The starting design is a 112-residue nanobody modelled against a largely helical surface of a DUF1844 domain-containing protein from a candidate division Zixibacteria bacterium.

Target sequence: MAEEGKEQNISSLYLGLVMSLEASAMQSMGKMMNPLTGKTEKNLQQAQMTIDMLDMIEKKTTGNLTPDEEKLTKRILYQLRMNYLDEINAEKASKAEHKQEESTTAKEDTKKDDKSAEKESPDNPQNQ

Starting nanobody: EVQLVESGGGLVQAGGSLRLSCVASGITVSDAFMAWYRQPPGNERDWVATIAEDRTVYADSVKGRFTVSRDNAKNTLYLQMNSLEPEDTATYYCWDYDSNIWGQGTLVTVSS

Predicted complex (target, then binder):
């Protein structure tokens, strides 16, 4: 978090707090392994709750943070929000793929005559 | 040397639309990490949206109603606000992460 050799003015307790919340959110998004279980598991509801806590901290500390503490807080929130968006979009895409796959499987069952008559190429492409 | 100037605020009736502009100098908007915040009268500054490269995240309260975009030729960040509600009344600020510079703000008042 240092910028170009500039000494930062950040309370060590504040740093510890926001870094702890960042780590918790990243673990809940499956971005860090839980060292106790050896697994990465997602709980996006818990990740959102942690991000909401940091958002509340940013609001409630307005006017009471050093500039370096403010930038740290905003940078952490930015990174978490982007990671959270990625996880939500990946979850939506996976659910849409499963729905489409189920519908396609049902359509494939009703379309077996078309696929049997059309999809089997009799020609092995031993054409060199 | 970085300057951000917001404009486009005003009085609008509920259900209406406004587009806010944030004209930047000293940075290139197409490469910048920037955000919109708002401060309702008598309240704390709230996060609205953040844009970086080709990605944008929105606060839940504005998702689906507000859109951030850029005009790289004019070095300008926009906030298109649709379906405005009285609780959207606030002074709106743009902000640049790298410089930690805020604009002066533009007031939006949404009447019921």
């Amino acid at each position: 978090m240092a910028e170009e050799g500039k000494e930062q003015n950040i309370s060590s307790l504040y740093l510890g707090l926001v870094m702890s919340l960042e780590a918790s959110a990243m673990q809940s998004m499956g971005k860090m392994m839980n060292p106790l279980t050896g697994k990465t598991e997602k709980n996006l509801q818990q990740a959102q709750m942690t991000i909401d806590m940091l958002d509340m901290i940013e609001k409630k500390t307005t006017g009471n943070l050093t500039p370096d503490e403010e930038k740290l807080t905003k940078r952490i929130l930015y990174q978490l929000r982007m990671n959270y968006l990625d996880e939500i979009n990946a979850e939506k895409a996976s659910k849409a793929e499963h729905k489409q796959e189920e519908s396609t499987t049902a359509k494939e069952d009703t379309k077996k005559d078309d696929k049997s008559a059309e999809k089997e190429s009799p020609d092995n492409p031993q054409n060199q | 040397e970085v300057q951000l100037v917001e404009s486009g605020g005003g009085l609008v009736q509920a259900g209406g639309s406004l587009r806010l502009s944030c004209v930047a100098s000293g940075i290139t908007v197409s490469d910048a990490f920037m955000a919109w915040y708002r401060q309702p009268p008598g309240n704390e500054r709230d996060w609205v949206a953040t844009i970086a490269e080709d990605r944008t995240v929105y606060a839940d309260s504005v998702k689906g109603r507000f859109t951030v975009s850029r005009d790289n030729a004019k070095n300008t960040l926009y906030l298109q606000m649709n379906s405005l509600e009285p609780e959207d009344t606030a002074t709106y600020y743009c902000w640049d992460y790298d410089s930690n510079i805020w604009g002066q703000g533009t007031l939006v008042t949404v009447s019921s």

Residues are numbered sequentially along each chain, not by an antibody scheme. All structures and binding outcomes here are computed rather than measured.

The binder's Phe33 in CDR1, with Thr50 and Ala52 in CDR2, gathers around target Tyr78. CDR2 also reaches target Arg81, Met82 and Asp86, while CDR3 meets target Lys71, Lys74 and Arg75. From the binder's framework, Tyr37 hydrogen-bonds to target Glu58, Asp46 forms a salt bridge with target Lys59, and Trp47 and Trp102 rest on target Arg81 and Lys74, respectively.

Binder Tyr97, in CDR3, lies against target Lys71 and Arg75 and hydrogen-bonds to the latter. Would you expect Tyr97 to Arg to loosen the binder's hold?

Prediction: Yes, it loosens greatly, and the variant cannot be placed reliably on the target. A positive charge between positively charged target residues is probably repelled.

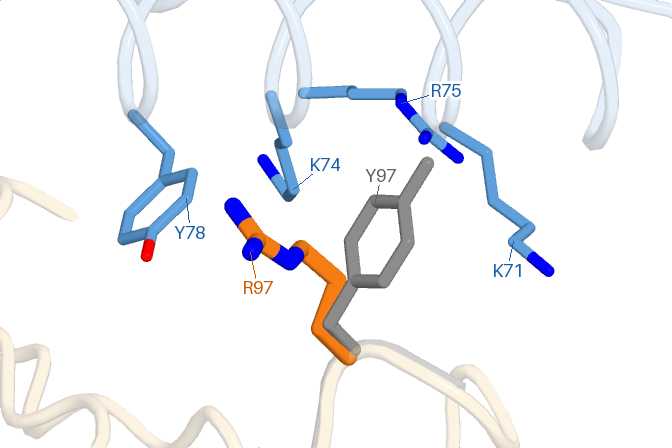
Tyr97 to Arg overlaid on the earlier pose, with the old side chain gray, the new one orange, and target Lys71, Lys74, Arg75 and Tyr78 blue. Each close-up shows one of several predicted models, with close polar atoms joined by dashes; the text follows the consensus of the predictions, so the two can differ.

Binder Phe33, in CDR1, rests on target Tyr78. What is the expected affinity change for Phe33 to Trp?

Prediction: A large decrease. No convincing bound arrangement emerges. Tryptophan is still aromatic, but its double ring may be too large for the space.

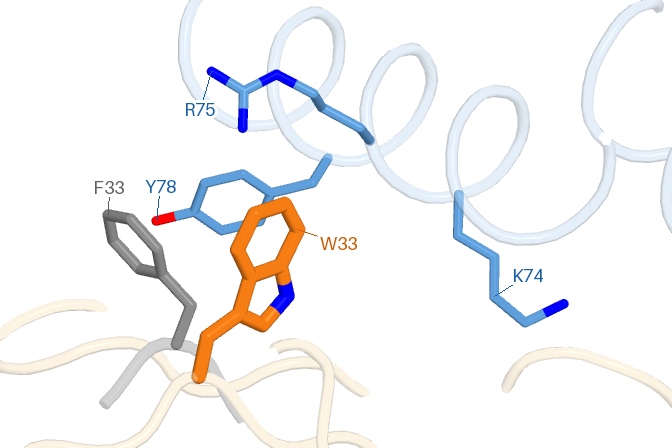
Phe33 to Trp beside target Lys74, Arg75 and Tyr78.

Binder Asp98, in CDR3, has a backbone hydrogen bond with target Lys71. Is modelled binding tighter or looser after Asp98 to Ala?

Prediction: Much looser, with the binder's position left uncertain. Alanine keeps the same backbone groups, so aspartate may contribute by shaping the loop or complementing the nearby positive charge.

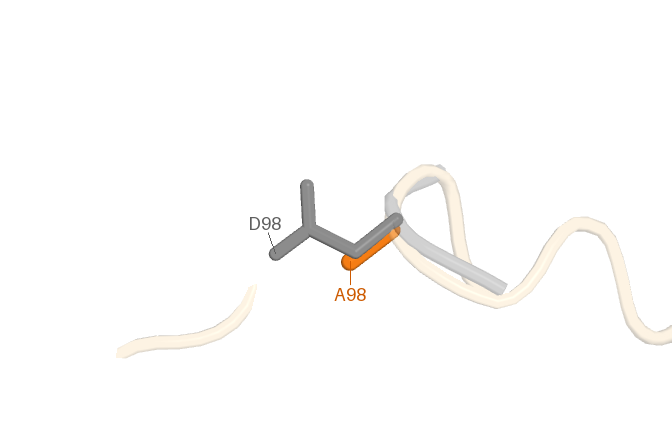
Asp98 to Ala overlaid on the earlier pose, with no target residue near enough to draw.

Phe33 to Tyr adds a hydroxyl to the binder ring that meets target Tyr78. Is this variant expected to be a stronger binder?

Prediction: No, it is weaker. The ring still touches target Tyr78, but the binder shifts, perhaps to accommodate the hydroxyl.

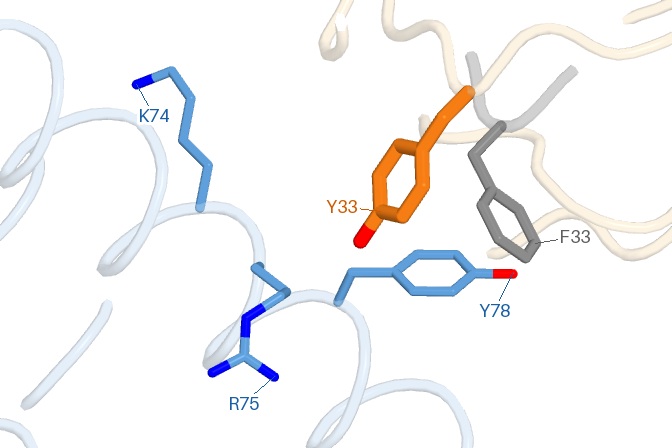
Phe33 to Tyr beside target Lys74, Arg75 and Tyr78.

Consider Arg55 to Pro in CDR2, where the binder's arginine leans on target Met82 and forms a salt bridge with target Asp86. Does it raise, lower or preserve computed binding?

Prediction: It lowers it sharply, and no dependable complex results. Proline cannot form the salt bridge, and its constrained backbone may also distort the loop.

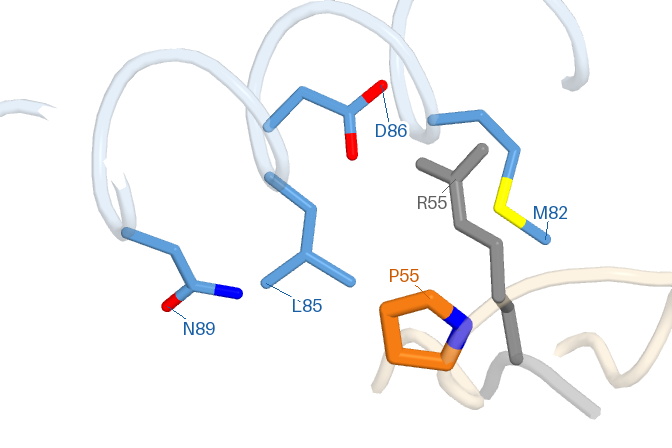
Arg55 to Pro overlaid on the earlier pose, near target Met82, Leu85, Asp86 and Asn89.

Binder Asn100, in CDR3, sits against target Lys71. Is the Asn100 to Gly variant predicted to be the better binder?

Prediction: Yes, better, and it replaces the starting design as the running best. Gly100 only grazes target Glu70, but the binder shifts and its Trp102 gains a hydrogen bond to that glutamate. Losing the side chain, or gaining backbone freedom, may let neighbouring residues settle more favorably.

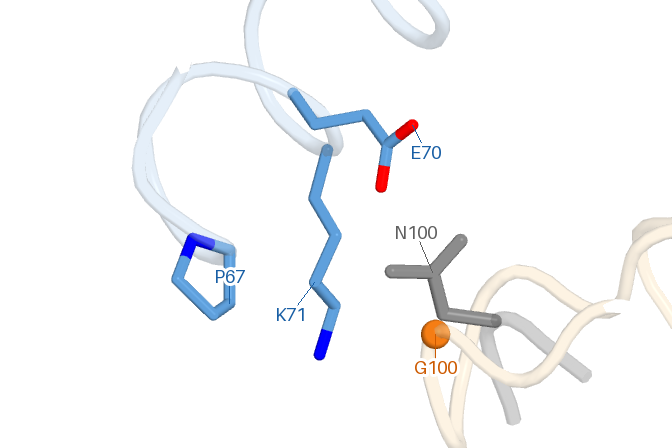
Asn100 to Gly beside target Pro67, Glu70 and Lys71.

In the running best, binder Tyr97 still lies against target Lys71 and Arg75. Would you expect Tyr97 to Glu to loosen the hold?

Prediction: Yes, considerably. Glu97 makes a salt bridge with target Arg75 and a backbone hydrogen bond with target Lys71, while binder Trp102 loses its bond to target Glu70. Matching the charge apparently does not replace a ring lying along these long side chains.

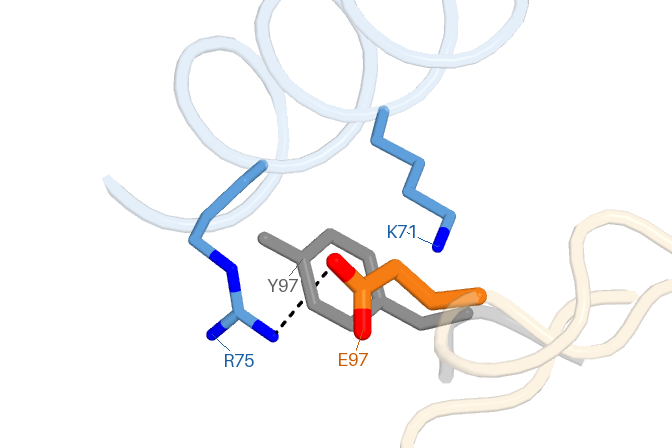
Tyr97 to Glu beside target Lys71 and Arg75.

Binder Ala52, in CDR2, touches target Tyr78. What is the expected affinity change for Ala52 to Lys?

Prediction: An increase, so the running best now carries Lys52 as well as Gly100. The lysine also touches target Tyr78, and the contacts alone do not explain the gain. Its long, flexible chain may cover the ring better than a methyl group does.

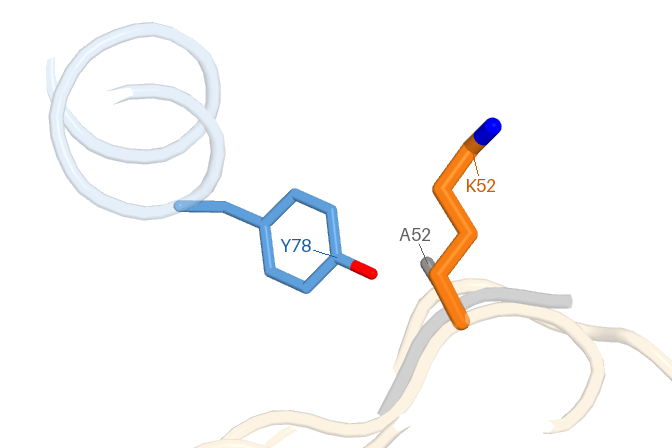
Ala52 to Lys beside target Tyr78.

Binder Val57, in CDR2, nestles among target Tyr78, Arg81 and Met82. Should we expect tighter or looser binding after Val57 to Phe?

Prediction: Far looser. The variant finds no clear seat on the target, possibly because a phenyl ring overfills the space that valine occupies.

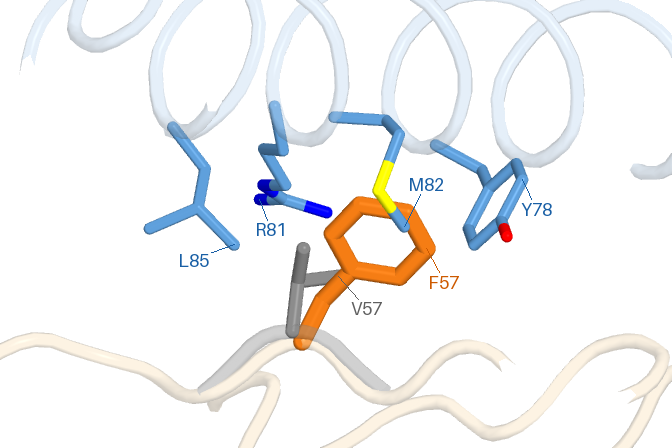
Val57 to Phe overlaid on the earlier pose, near target Tyr78, Arg81, Met82 and Leu85.

Binder Lys52 lies against target Tyr78. Is the Lys52 to Ile variant modelled as a stronger binder?

Prediction: No, it is much weaker, and its placement is unreliable. A hydrophobic side chain is evidently not enough here. Isoleucine branches next to the backbone and may crowd a spot that admits unbranched alanine and lysine.

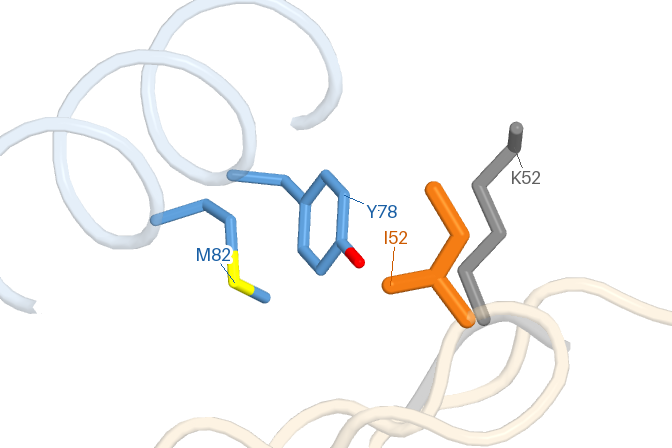
Lys52 to Ile overlaid on the earlier pose, near target Tyr78 and Met82.

Consider Phe33 to Trp again, now that the binder carries Gly100 and Lys52 and its Phe33 touches target Arg75 as well as Tyr78. Does it raise, lower or preserve predicted binding?

Prediction: It lowers it steeply, again without a credible bound arrangement. The same result in both backgrounds suggests that the larger ring is a poor local fit.

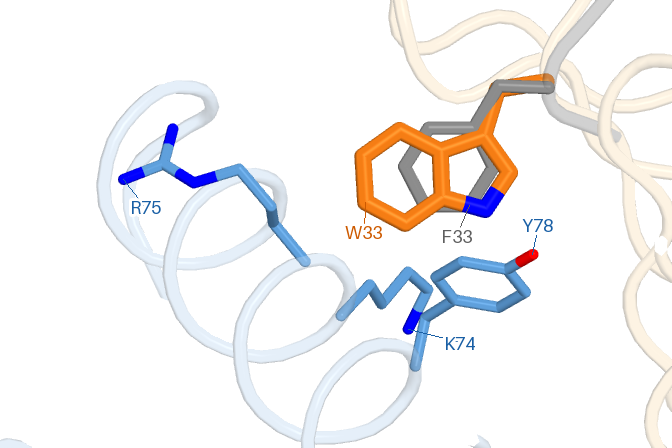
Phe33 to Trp overlaid on the earlier pose, near target Lys74, Arg75 and Tyr78.

Binder Thr50, in CDR2, also presses against target Tyr78. Is the Thr50 to Phe variant predicted to be the better binder?

Prediction: No, far worse. The binder shifts, Phe50 merely brushes target Arg81, and binder Tyr97 loses its backbone hydrogen bond to target Lys71. The added bulk seems to push the binder out of position.

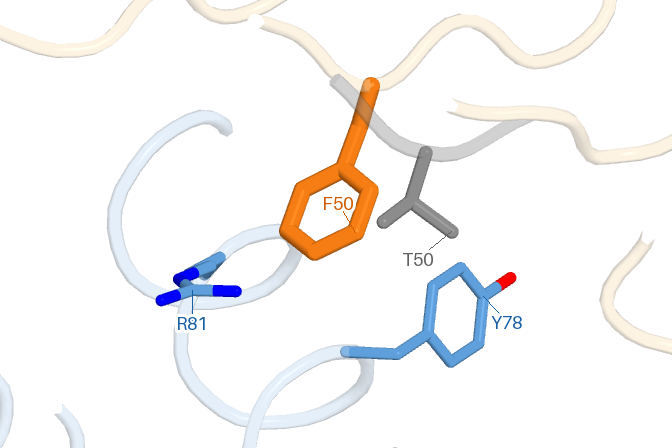
Thr50 to Phe beside target Tyr78 and Arg81.

Would you expect Val57 to Tyr, at the binder position touching target Tyr78, Arg81 and Met82, to loosen the hold?

Prediction: Yes, by a wide margin, and the complex is no longer well defined. Together with the phenylalanine trial at this position, this points to too little room for an aromatic ring.

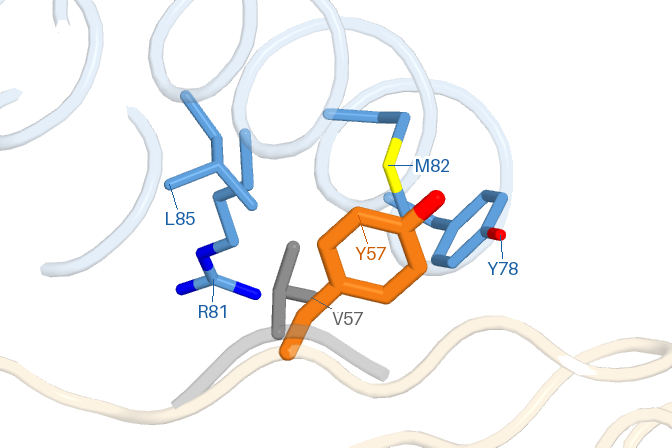
Val57 to Tyr overlaid on the earlier pose, near target Tyr78, Arg81, Met82 and Leu85.

Binder Tyr97 now rests on target Lys71 and Arg75, with a backbone hydrogen bond to the former and a hydrogen bond to the latter. What is the expected affinity change for Tyr97 to Ser?

Prediction: A decrease. Ser97 keeps a hydrogen bond to target Arg75, binder Asp98 gains a salt bridge to that arginine, and binder Arg55 gains a backbone hydrogen bond to target Tyr78. These polar links may only partly offset the lost ring packing.

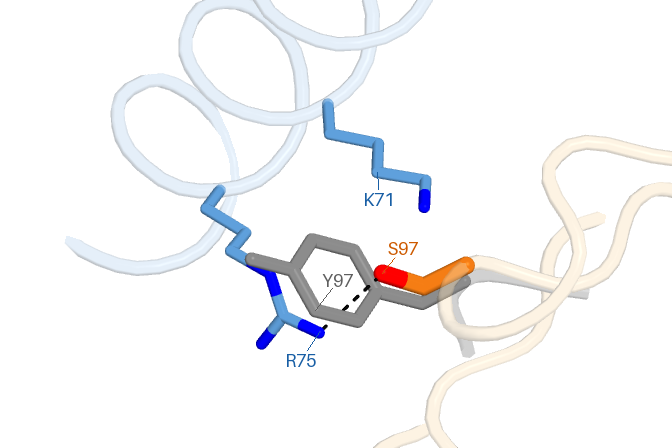
Tyr97 to Ser beside target Lys71 and Arg75.

Phe33 to Leu puts an aliphatic side chain where the binder's ring meets target Arg75 and Tyr78. Is computed binding tighter or looser?

Prediction: Looser. Leu33 keeps only target Tyr78, with which binder Lys52 and Val57 lose contact. Binder Tyr97 gives up its backbone bond to target Lys71 but reaches target Lys74, and binder Trp95 picks up target Glu70 and Lys71. The flat ring may help hold its neighbours in place.

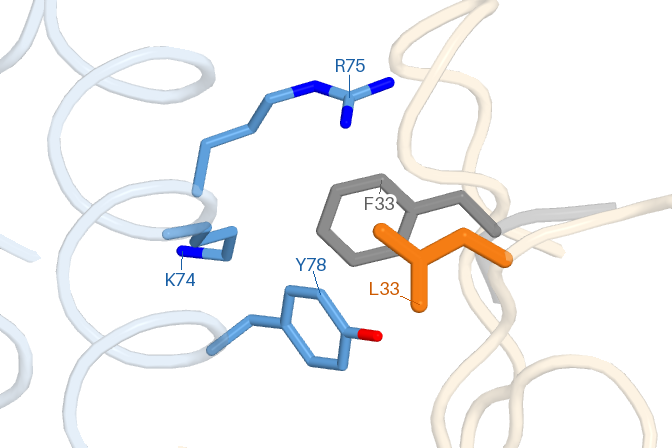
Phe33 to Leu beside target Lys74, Arg75 and Tyr78.

Phe33 to Ile replaces the same binder ring, against target Arg75 and Tyr78, with an isomer of leucine. Is this variant expected to bind more strongly?

Prediction: No, much more weakly. Ile33 keeps target Tyr78, but binder Thr50 and Val57 lose it, and binder Tyr97 loses its backbone bond to target Lys71. Binder Lys52, Val57 and Tyr97 newly touch target Met82, Leu85 and Tyr78, respectively, without making up the difference. Branching near the backbone may make isoleucine a poorer substitute than leucine.

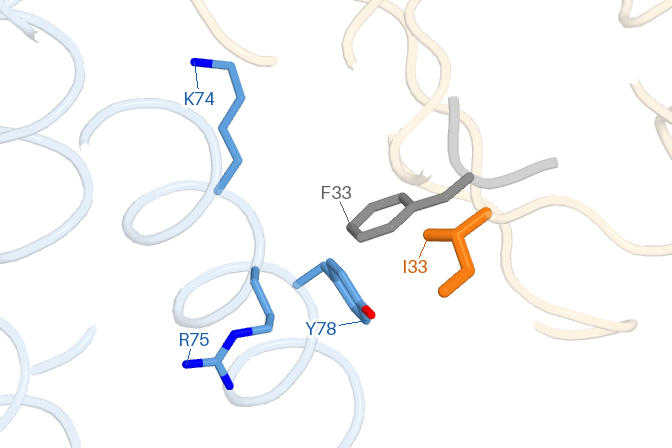
Phe33 to Ile beside target Lys74, Arg75 and Tyr78.

Consider Tyr97 to Val, where the binder's tyrosine both lies against and hydrogen-bonds with target Lys71 and Arg75. Does it raise, lower or preserve modelled binding?

Prediction: It lowers it greatly. Val97 makes just a backbone hydrogen bond with target Arg75, and Glu44 in the binder's framework loses its salt bridge to target Lys60. Valine is probably too short to cover the surface that tyrosine does.

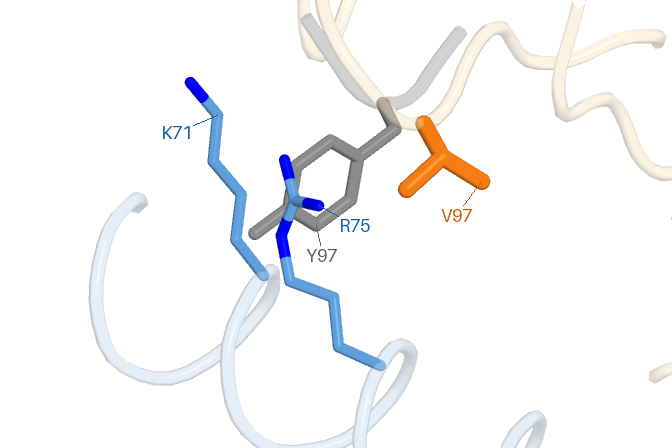
Tyr97 to Val beside target Lys71 and Arg75.

Thr50 to Val swaps a hydroxyl for a methyl on a binder residue touching target Tyr78. Is this variant predicted to be the better binder?

Prediction: No, far worse, with no trustworthy placement on the target. The two side chains are similar in shape, which suggests that the hydroxyl matters, although the contacts do not show why.

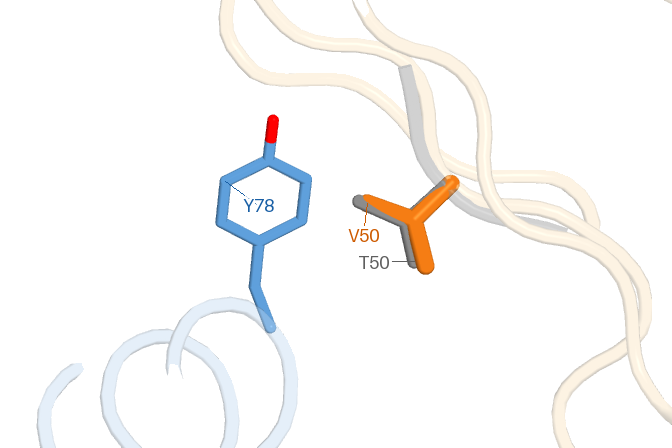
Thr50 to Val overlaid on the earlier pose, near target Tyr78.

Binder Thr56, in CDR2, only skims target Met82 and Leu85. Would you expect Thr56 to Asn to loosen the hold?

Prediction: Yes, it loosens. Asn56 makes the same glancing contacts, so they do not account for the loss. Threonine may better support the local backbone shape.

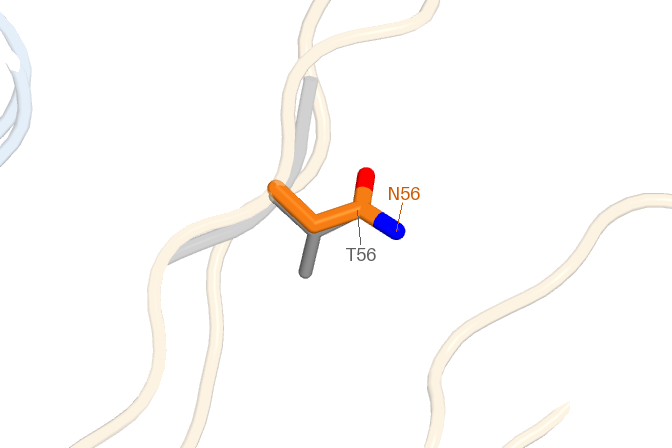
Thr56 to Asn, with no target residue near enough to draw.

The overall best design combines Asn100 to Gly with Ala52 to Lys. It is predicted to bind far better than the starting design, and its interface is modelled with confidence.

Final nanobody: EVQLVESGGGLVQAGGSLRLSCVASGITVSDAFMAWYRQPPGNERDWVATIKEDRTVYADSVKGRFTVSRDNAKNTLYLQMNSLEPEDTATYYCWDYDSGIWGQGTLVTVSS

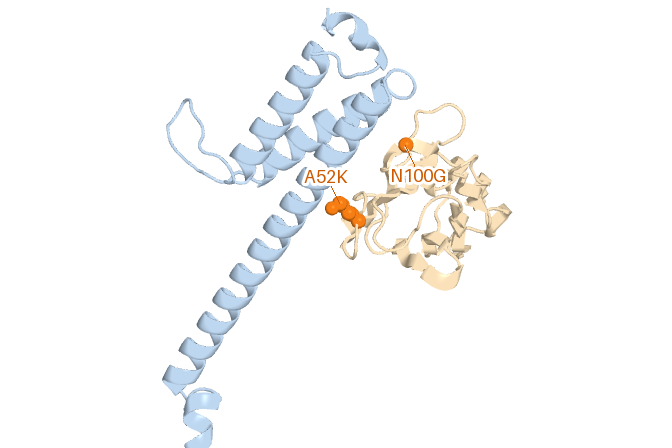
The whole final complex, with the target pale blue, the binder pale orange, and the changed binder residues Lys52 and Gly100 as orange spheres.

What, then, does this target want from a binder? The predictions favor a close fit around target Tyr78, supplied by binder positions 33, 50, 52 and 57. Among the residues tried, that means a plain phenyl ring at 33, small and polar threonine at 50, long and unbranched lysine at 52, and compact valine at 57. Beside them, binder Arg55 pairs with target Asp86 and is preferred to proline.

At target Lys71 and Arg75, the predictions favor the broad ring of binder Tyr97, an acidic Asp98 next to it, and glycine at 100. The binder's Tyr37, Glu44, Asp46, Trp47, Trp95 and Trp102 complete the modelled interface with aromatic packing, hydrogen bonds and salt bridges, though no trial tests replacements for them.

The predictions argue against extra bulk at binder positions 33, 50 and 57, branched aliphatic replacements at 33, 50 and 52, and alanine at 98. They also disfavor trading the ring at 97 for a small or charged side chain, even when the trade brings a new salt bridge.